Engineer: Which surface of the target, a rhodanese-related sulfurtransferase from Marinobacter, does this 67-residue minibinder cover?

The target: MEQVITKKVQPEQVHERVAAGAVLVDVREHDYYSRFHLPEAINISVRAINLQAPDVLTDRDQEIICYCNGGTRGPRAAKALMELGYRNVAVLDGGLRRSMSMFEGQ

The starting binder: QLREQIVTVTFPALDDPKRLITVRVKVREDLETGYRYLEILEASASDEEVEKSYGTIFEAVKAKLAQ

Predicted complex (target, then binder):
């Protein structure tokens, strides 16, 4: 309980985790998300987690990977989700500054 | 196995097209999957302005790597 270990996901792991069913959550404010976000990410700002997450993230066992730009919002969002009962929450290590990815072999 | 390179991109600021922003980006490419991972190393603009420019940075890097 007090010994919560926040799992970290490396940028190179994100693609396969999402392919396996993880949900990628951008916890920045919507203006930043609408300008740019990782592929397939949904947006729930850190301050909206308590109000919006239950309606959007309906599976408490699904892996959830939170990210922000690289500061504390990712870990804070992960803590809030765990307090709401989500059992498999991780944070993208280094945020967007380290993991802004280009997809597409096209 | 990731291949690394450093790319510099320059583009006009969002609020003033006469002011240029330059960003140094480390690109790590997974040669088996084709995925590329971008890390911002330094920039001639604030962290906030750089973050607002991620879409532009992404496209500029993509264009540079296509050469």
């Amino acid at each position: 309980m007090e010994q919560v270990i926040t799992k970290k996901v490396q940028p190179e792991q994100v693609h396969e985790r999402v392919a396996a069913g993880a949900v990628l959550v951008d916890v920045r404010e919507h203006d930043y998300y609408s300008r740019f976000h990782l592929p397939e990410a949904i947006n729930i700002s850190v301050r909206a987690i308590n109000l919006q997450a239950p309606d959007v993230l309906t599976d408490r066992d699904q892996e959830i990977i939170c990210y922000c730009n690289g500061g504390t919002r990712g870990p804070r969002a992960a803590k809030a989700l765990m307090e709401l009962g989500y059992r498999n929450v991780a944070v993208l290590d280094g945020g967007l500054r380290r993991s802004m990815s280009m997809f597409e072999g096209q | 196995q990731l291949r690394e390179q450093i790319v510099t991109v320059t583009f006009p600021a969002l609020d003033d097209p006469k002011r240029l922003i330059t960003v140094r980006v480390k690109v790590r490419e997974d040669l088996e999957t084709g995925y590329r991972y971008l890390e911002i190393l330094e920039a001639s603009a604030s962290d906030e302005e750089v973050e607002k420019s991620y879409g532009t940075i992404f496209e500029a890097v993509k264009a540079k790597l296509a050469q």

Analyst: The binder's third strand pairs with the target's backbone from R97 to M102, beside target P11, E12 and H15. Its helix covers target R28, Y32, F36, N69 and L96. All structures and outcomes here are computed predictions, untested by experiment.

Engineer: In the first trial, how does Y37S with L38F fare against the starting design?

Analyst: It is predicted to fare worse. Binder Y37 rests against target P11, E12 and S101, whereas serine hardly reaches the surface. Binder F38 keeps leucine's backbone bond to target M100 but loses S99 and M102. Either mutation could be responsible, and the start remains the current lead.

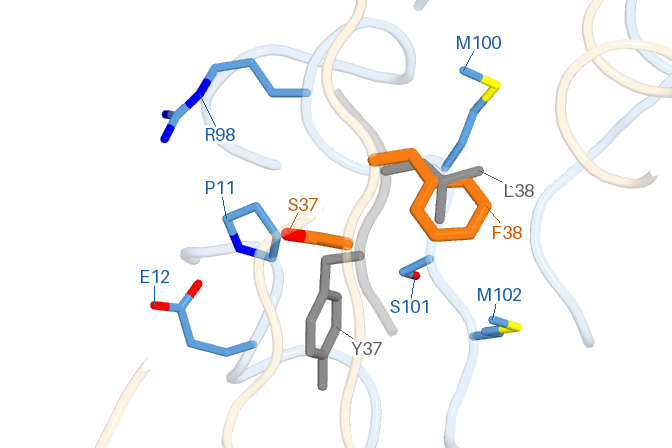
L38F and Y37S near target P11, E12, M100 and M102, with old side chains gray, new ones orange and target residues blue. The close-ups each come from a single predicted structure, whose polar contacts are dashed; the discussion ignores those that don't recur across predictions.

Engineer: Tighter or looser binding after E51L?

Analyst: Much looser, by prediction, with no reliable placement of the binder. Binder E51, on the helix, forms a salt bridge with target R28 and touches Y32 and N69. Leucine cannot pair with that charge, which probably explains the loss.

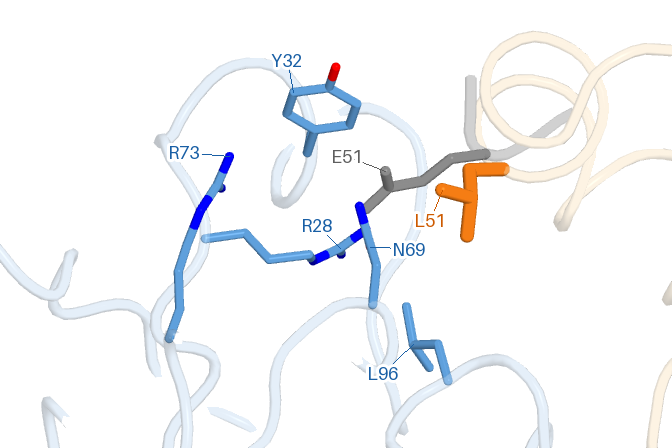
E51L among target R28, Y32 and N69.

Engineer: Is the effect of D47N with Y54R on affinity positive, negative or null?

Analyst: Strongly negative in the prediction, and the binding position is again uncertain. Asparagine removes the charge that binder D47 pairs with target R97. Arginine replaces a ring that nestles among target F36, L96 and M100 and hydrogen-bonds to N69. A charge seems ill suited to that greasy patch, but the two effects can't be separated.

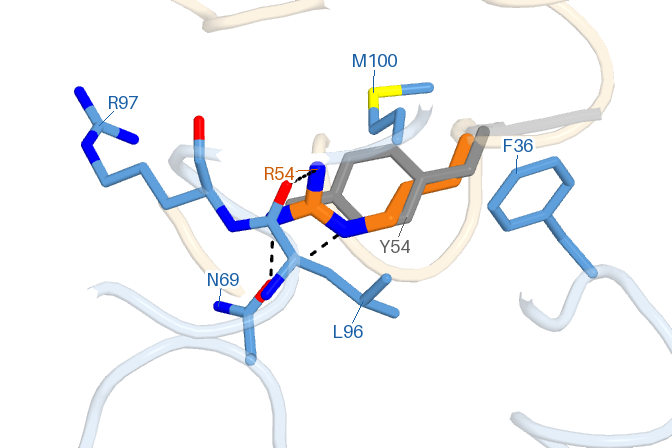
Y54R beside target F36, N69, L96 and M100.

Engineer: Does D30L gain or lose affinity?

Analyst: It gains predicted affinity and becomes the current lead. Neither aspartate nor leucine at this spot on the binder's second strand touches the target consistently, so contacts don't explain the gain.

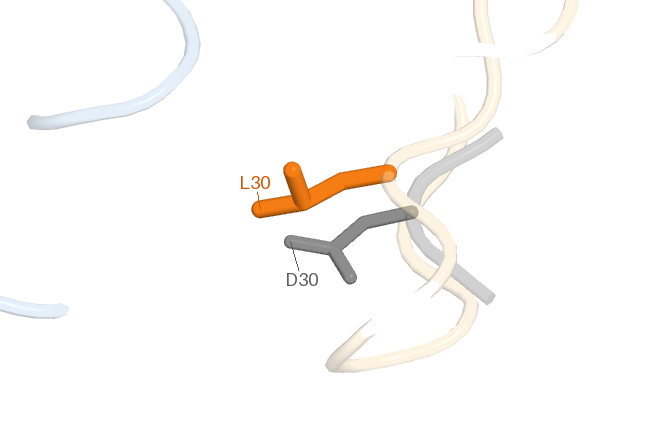
D30L, with no target residue close enough to draw.

Engineer: Does Y37F with E48Q hold on more tightly?

Analyst: Seemingly not; its modelled grip stays similar, so neither is kept. Binder F37 retains tyrosine's contacts with target P11, E12 and S101 and adds S99, while binder Q48 hydrogen-bonds to target Y32 as glutamate does. The hydroxyl and the charge both look dispensable.

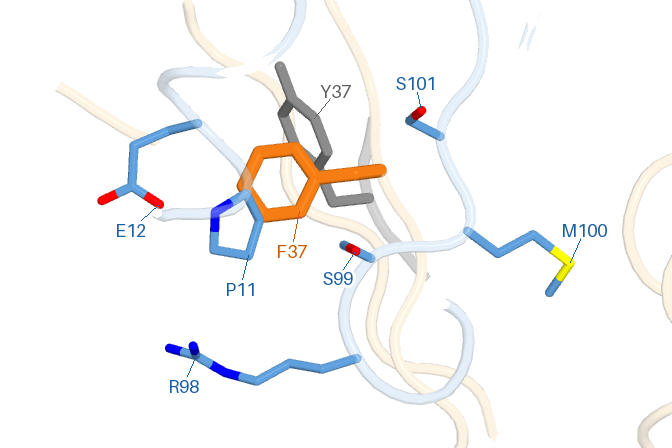
Y37F beside target P11, E12, S99 and S101.

Engineer: How do L2F, R28K and V61L fare together?

Analyst: Worse than the current lead, by prediction. Binder F2 makes fuller contact with target E12 than leucine does. Binder K28 keeps the salt bridge to E12 but loses arginine's hydrogen bond to the target's R98 backbone, and binder L61 slips off target M102. Those losses may outweigh the gain, though no mutation is isolated.

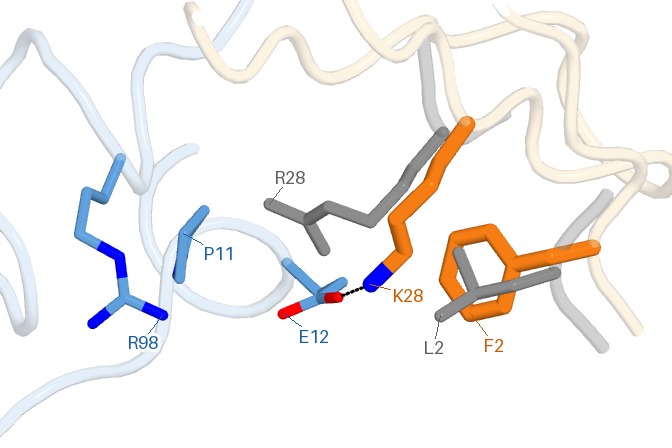
R28K and L2F near target P11, E12 and R98.

Engineer: Tighter or looser with I40L and F58M?

Analyst: Far looser in the model, which finds no dependable binding arrangement. In the current lead, binder I40 bonds backbone to backbone with target R97 and touches M100, while binder F58 covers target F36, S101 and M102. Both replacements are hydrophobic, so shape may matter: one gives up a strand-favoring beta branch, the other a flat ring.

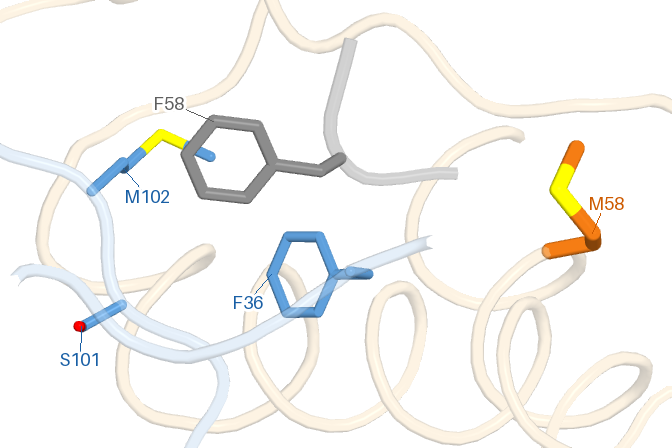
F58M, laid onto the earlier design's pose, near target F36, S101 and M102.

Engineer: What is the effect of L2E, T8I and Y37F on affinity?

Analyst: Positive, as computed, and all three enter the current lead. Binder F37 adds target F103 to tyrosine's contacts, while binder L30 now reaches target E12 and binder F58 reaches M100. Yet binder I8, like threonine, has no lasting target contact, and binder E2 puts a like charge near target E12, which leucine only grazes. No single mutation can take the credit.

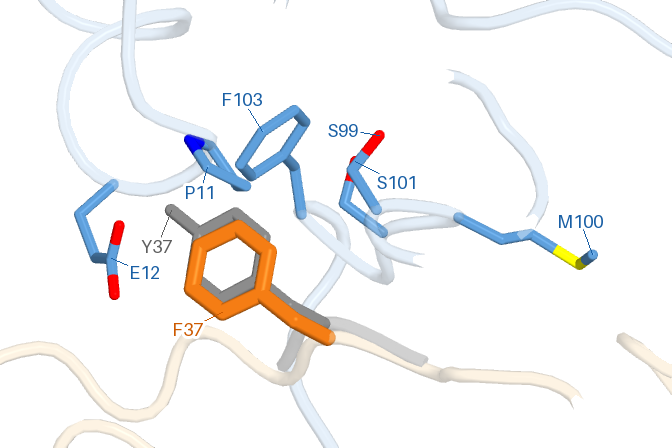
Y37F among target P11, E12, S101 and F103.

Engineer: Does L41G with T56I gain or lose affinity?

Analyst: It is predicted to gain, and both carry forward. Binder position 41, on the third strand, only brushes target R97 before and after, and helix position 56 stays clear of the target. Binder V61 even loses its hold on target M102, so the contacts offer no explanation.

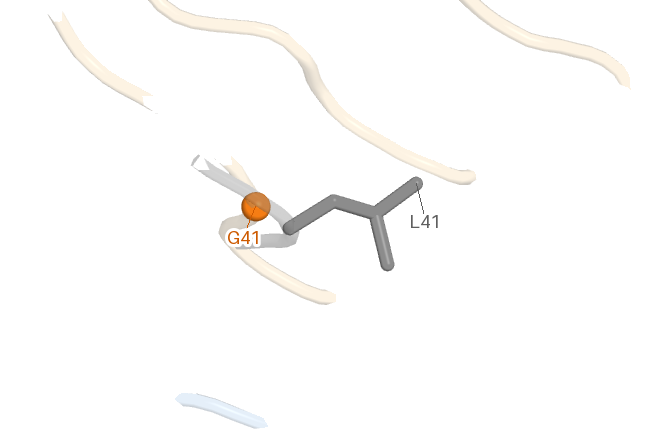
L41G, with no target residue near enough to show.

Engineer: Does the variant with L38V, E51Y and F58Y hold on more tightly?

Analyst: Seemingly not; its predicted grip loosens greatly. Binder V38 and Y58 keep their predecessors' contacts around target M100 and M102. Binder Y51 still touches target Y32 and N69, but the salt bridge to target R28 is gone. That fits E51L, although the other mutations may contribute.

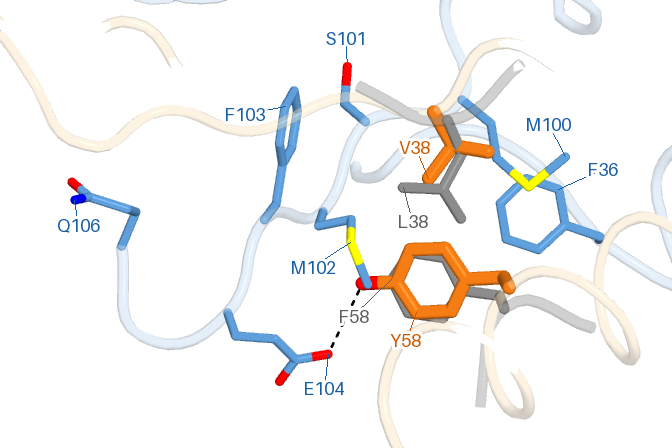
L38V and F58Y near target F36, M100 and M102.

Engineer: How does E2I fare against the current lead?

Analyst: It is expected to fare worse. Isoleucine removes the like charge near target E12 but makes no consistent contact itself, and binder R28 loses its salt bridge to E12. Perhaps binder E2 helps position that arginine, so an apparent repulsion isn't always worth removing.

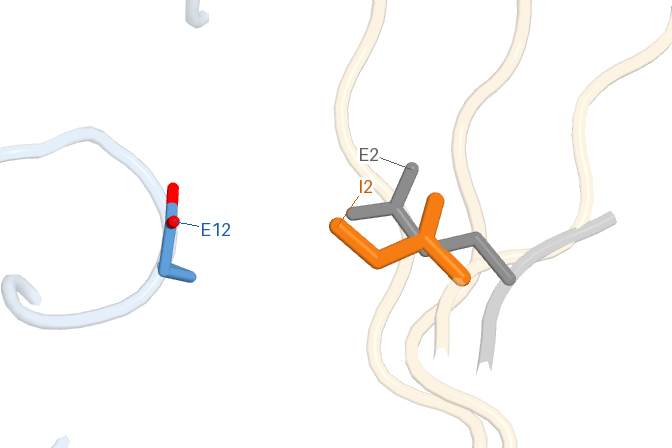
E2I near target E12.

Engineer: Tighter or looser after V61I?

Analyst: Neither, really, in the prediction, so valine stays. The larger isoleucine on the binder's helix settles against target M102, which valine now only skims, but that extra contact seems to add little.

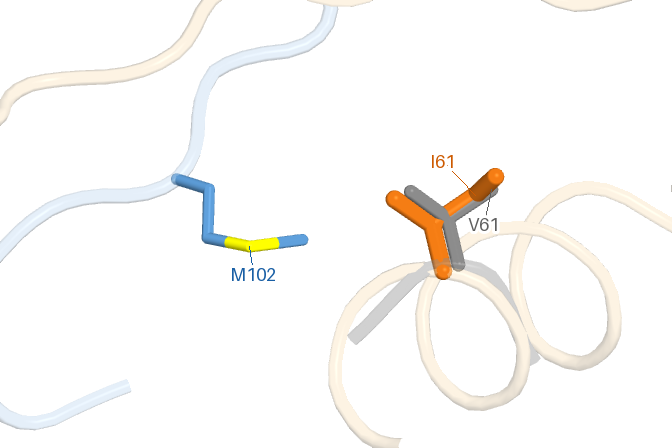
V61I beside target M102.

Engineer: Is the effect of L38I with E51I positive, negative or null?

Analyst: Strongly negative for predicted affinity. Binder I38 gains a backbone bond to target S99 but loses M102. Binder I51 keeps target Y32 and N69 without the salt bridge to target R28, and binder Y54 loses N69. The missing carboxylate is again a likely cause, though not isolated here.

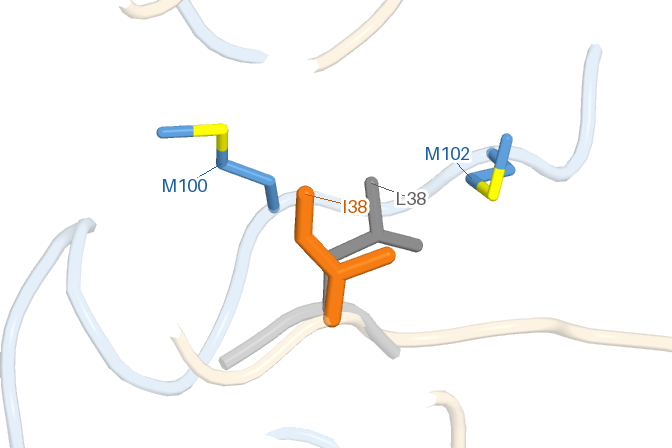
L38I beside target M100 and M102.

Engineer: Do I40V, E48N and Y54F together gain or lose affinity?

Analyst: They lose a great deal of computed affinity. Binder V40 retains isoleucine's contacts with target R97, and binder N48 hydrogen-bonds to target Y32, which glutamate now scarcely meets. Binder F54 occupies tyrosine's patch but cannot hydrogen-bond to target N69, and binder Y35 leaves target H15. The lost hydroxyl is one plausible cause.

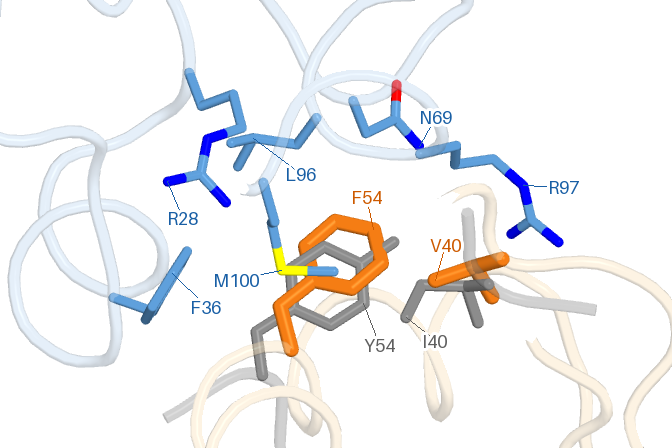
Y54F and I40V near target F36, N69, L96, R97 and M100.

Engineer: Does F58M alone hold on more tightly?

Analyst: Seemingly not; the modelled grip loosens. Binder M58 keeps phenylalanine's contacts with target F36, M100 and M102 and adds S101, so lost partners don't explain it. A rigid ring may fill this hydrophobic space better than a flexible chain.

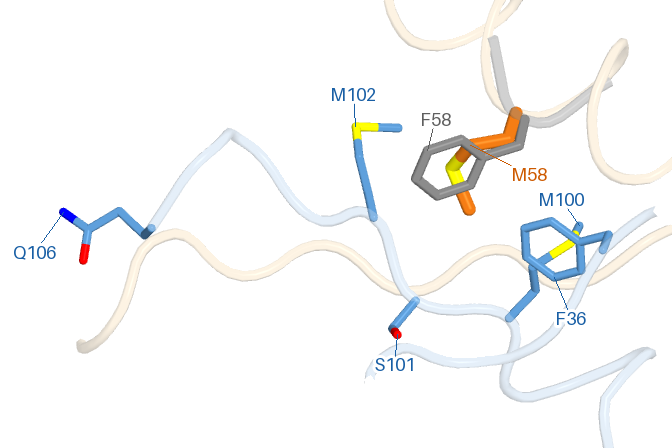
F58M among target F36, M100, S101 and M102.

Engineer: How does Y54L fare?

Analyst: Far worse, by prediction. Binder L54 still meets target F36, L96 and M100, but loses all contact with N69, including the hydrogen bond. Together with the arginine and phenylalanine variants, this suggests the site wants both ring and hydroxyl.

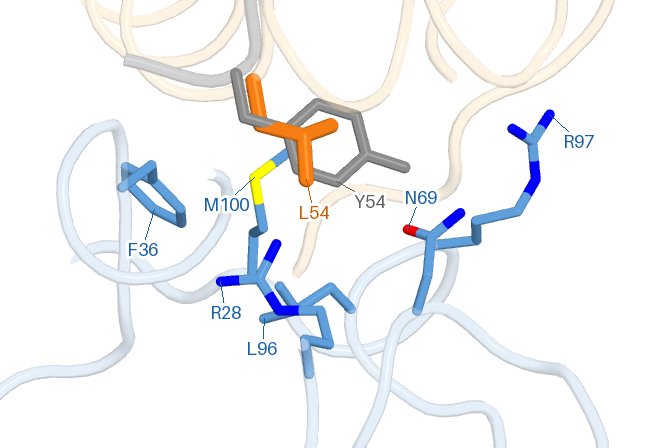
Y54L near target F36, N69, L96 and M100.

Engineer: Which design is best overall?

Analyst: The one carrying L2E, T8I, D30L, Y37F, L41G and T56I. It is predicted to bind far better than the start, with a confidently modelled interface.

Its sequence: QEREQIVIVTFPALDDPKRLITVRVKVRELLETGYRFLEIGEASASDEEVEKSYGIIFEAVKAKLAQ

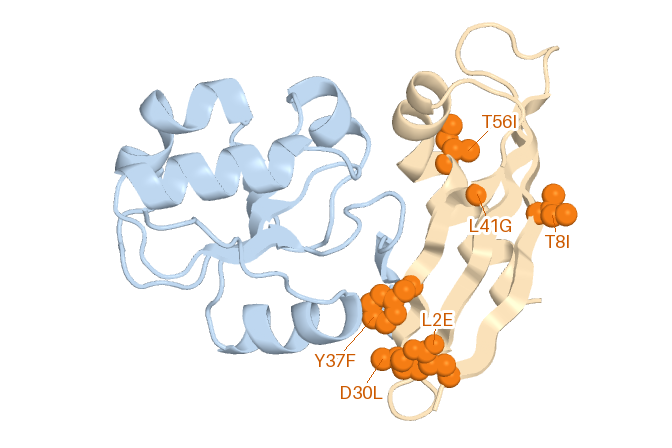
The whole final complex, with the target pale blue, the binder pale orange and the side chains that differ from the start as orange spheres.

Engineer: What does this target want from a binder?

Analyst: The predictions favor a strand whose backbone, at binder R36, L38 and I40, pairs with target M102, M100 and R97. They favor rings at binder 35 and 37, against target H15 and the P11 and E12 patch, with binder R28 bridging to target E12 and glutamate kept at binder 2.

On the binder's helix, they favor glutamate at 51 for target R28, tyrosine at 54 to reach target N69 across a hydrophobic patch, and phenylalanine at 58 against target F36, M100 and M102. Binder L30, G41 and I56 belong to improved designs, for reasons the contacts leave open.

They argue against uncharged replacements at binder 51, losing the ring or hydroxyl at 54, and methionine at 58. Changes at binder 38 and 40 also warrant caution, though those appear only alongside other mutations.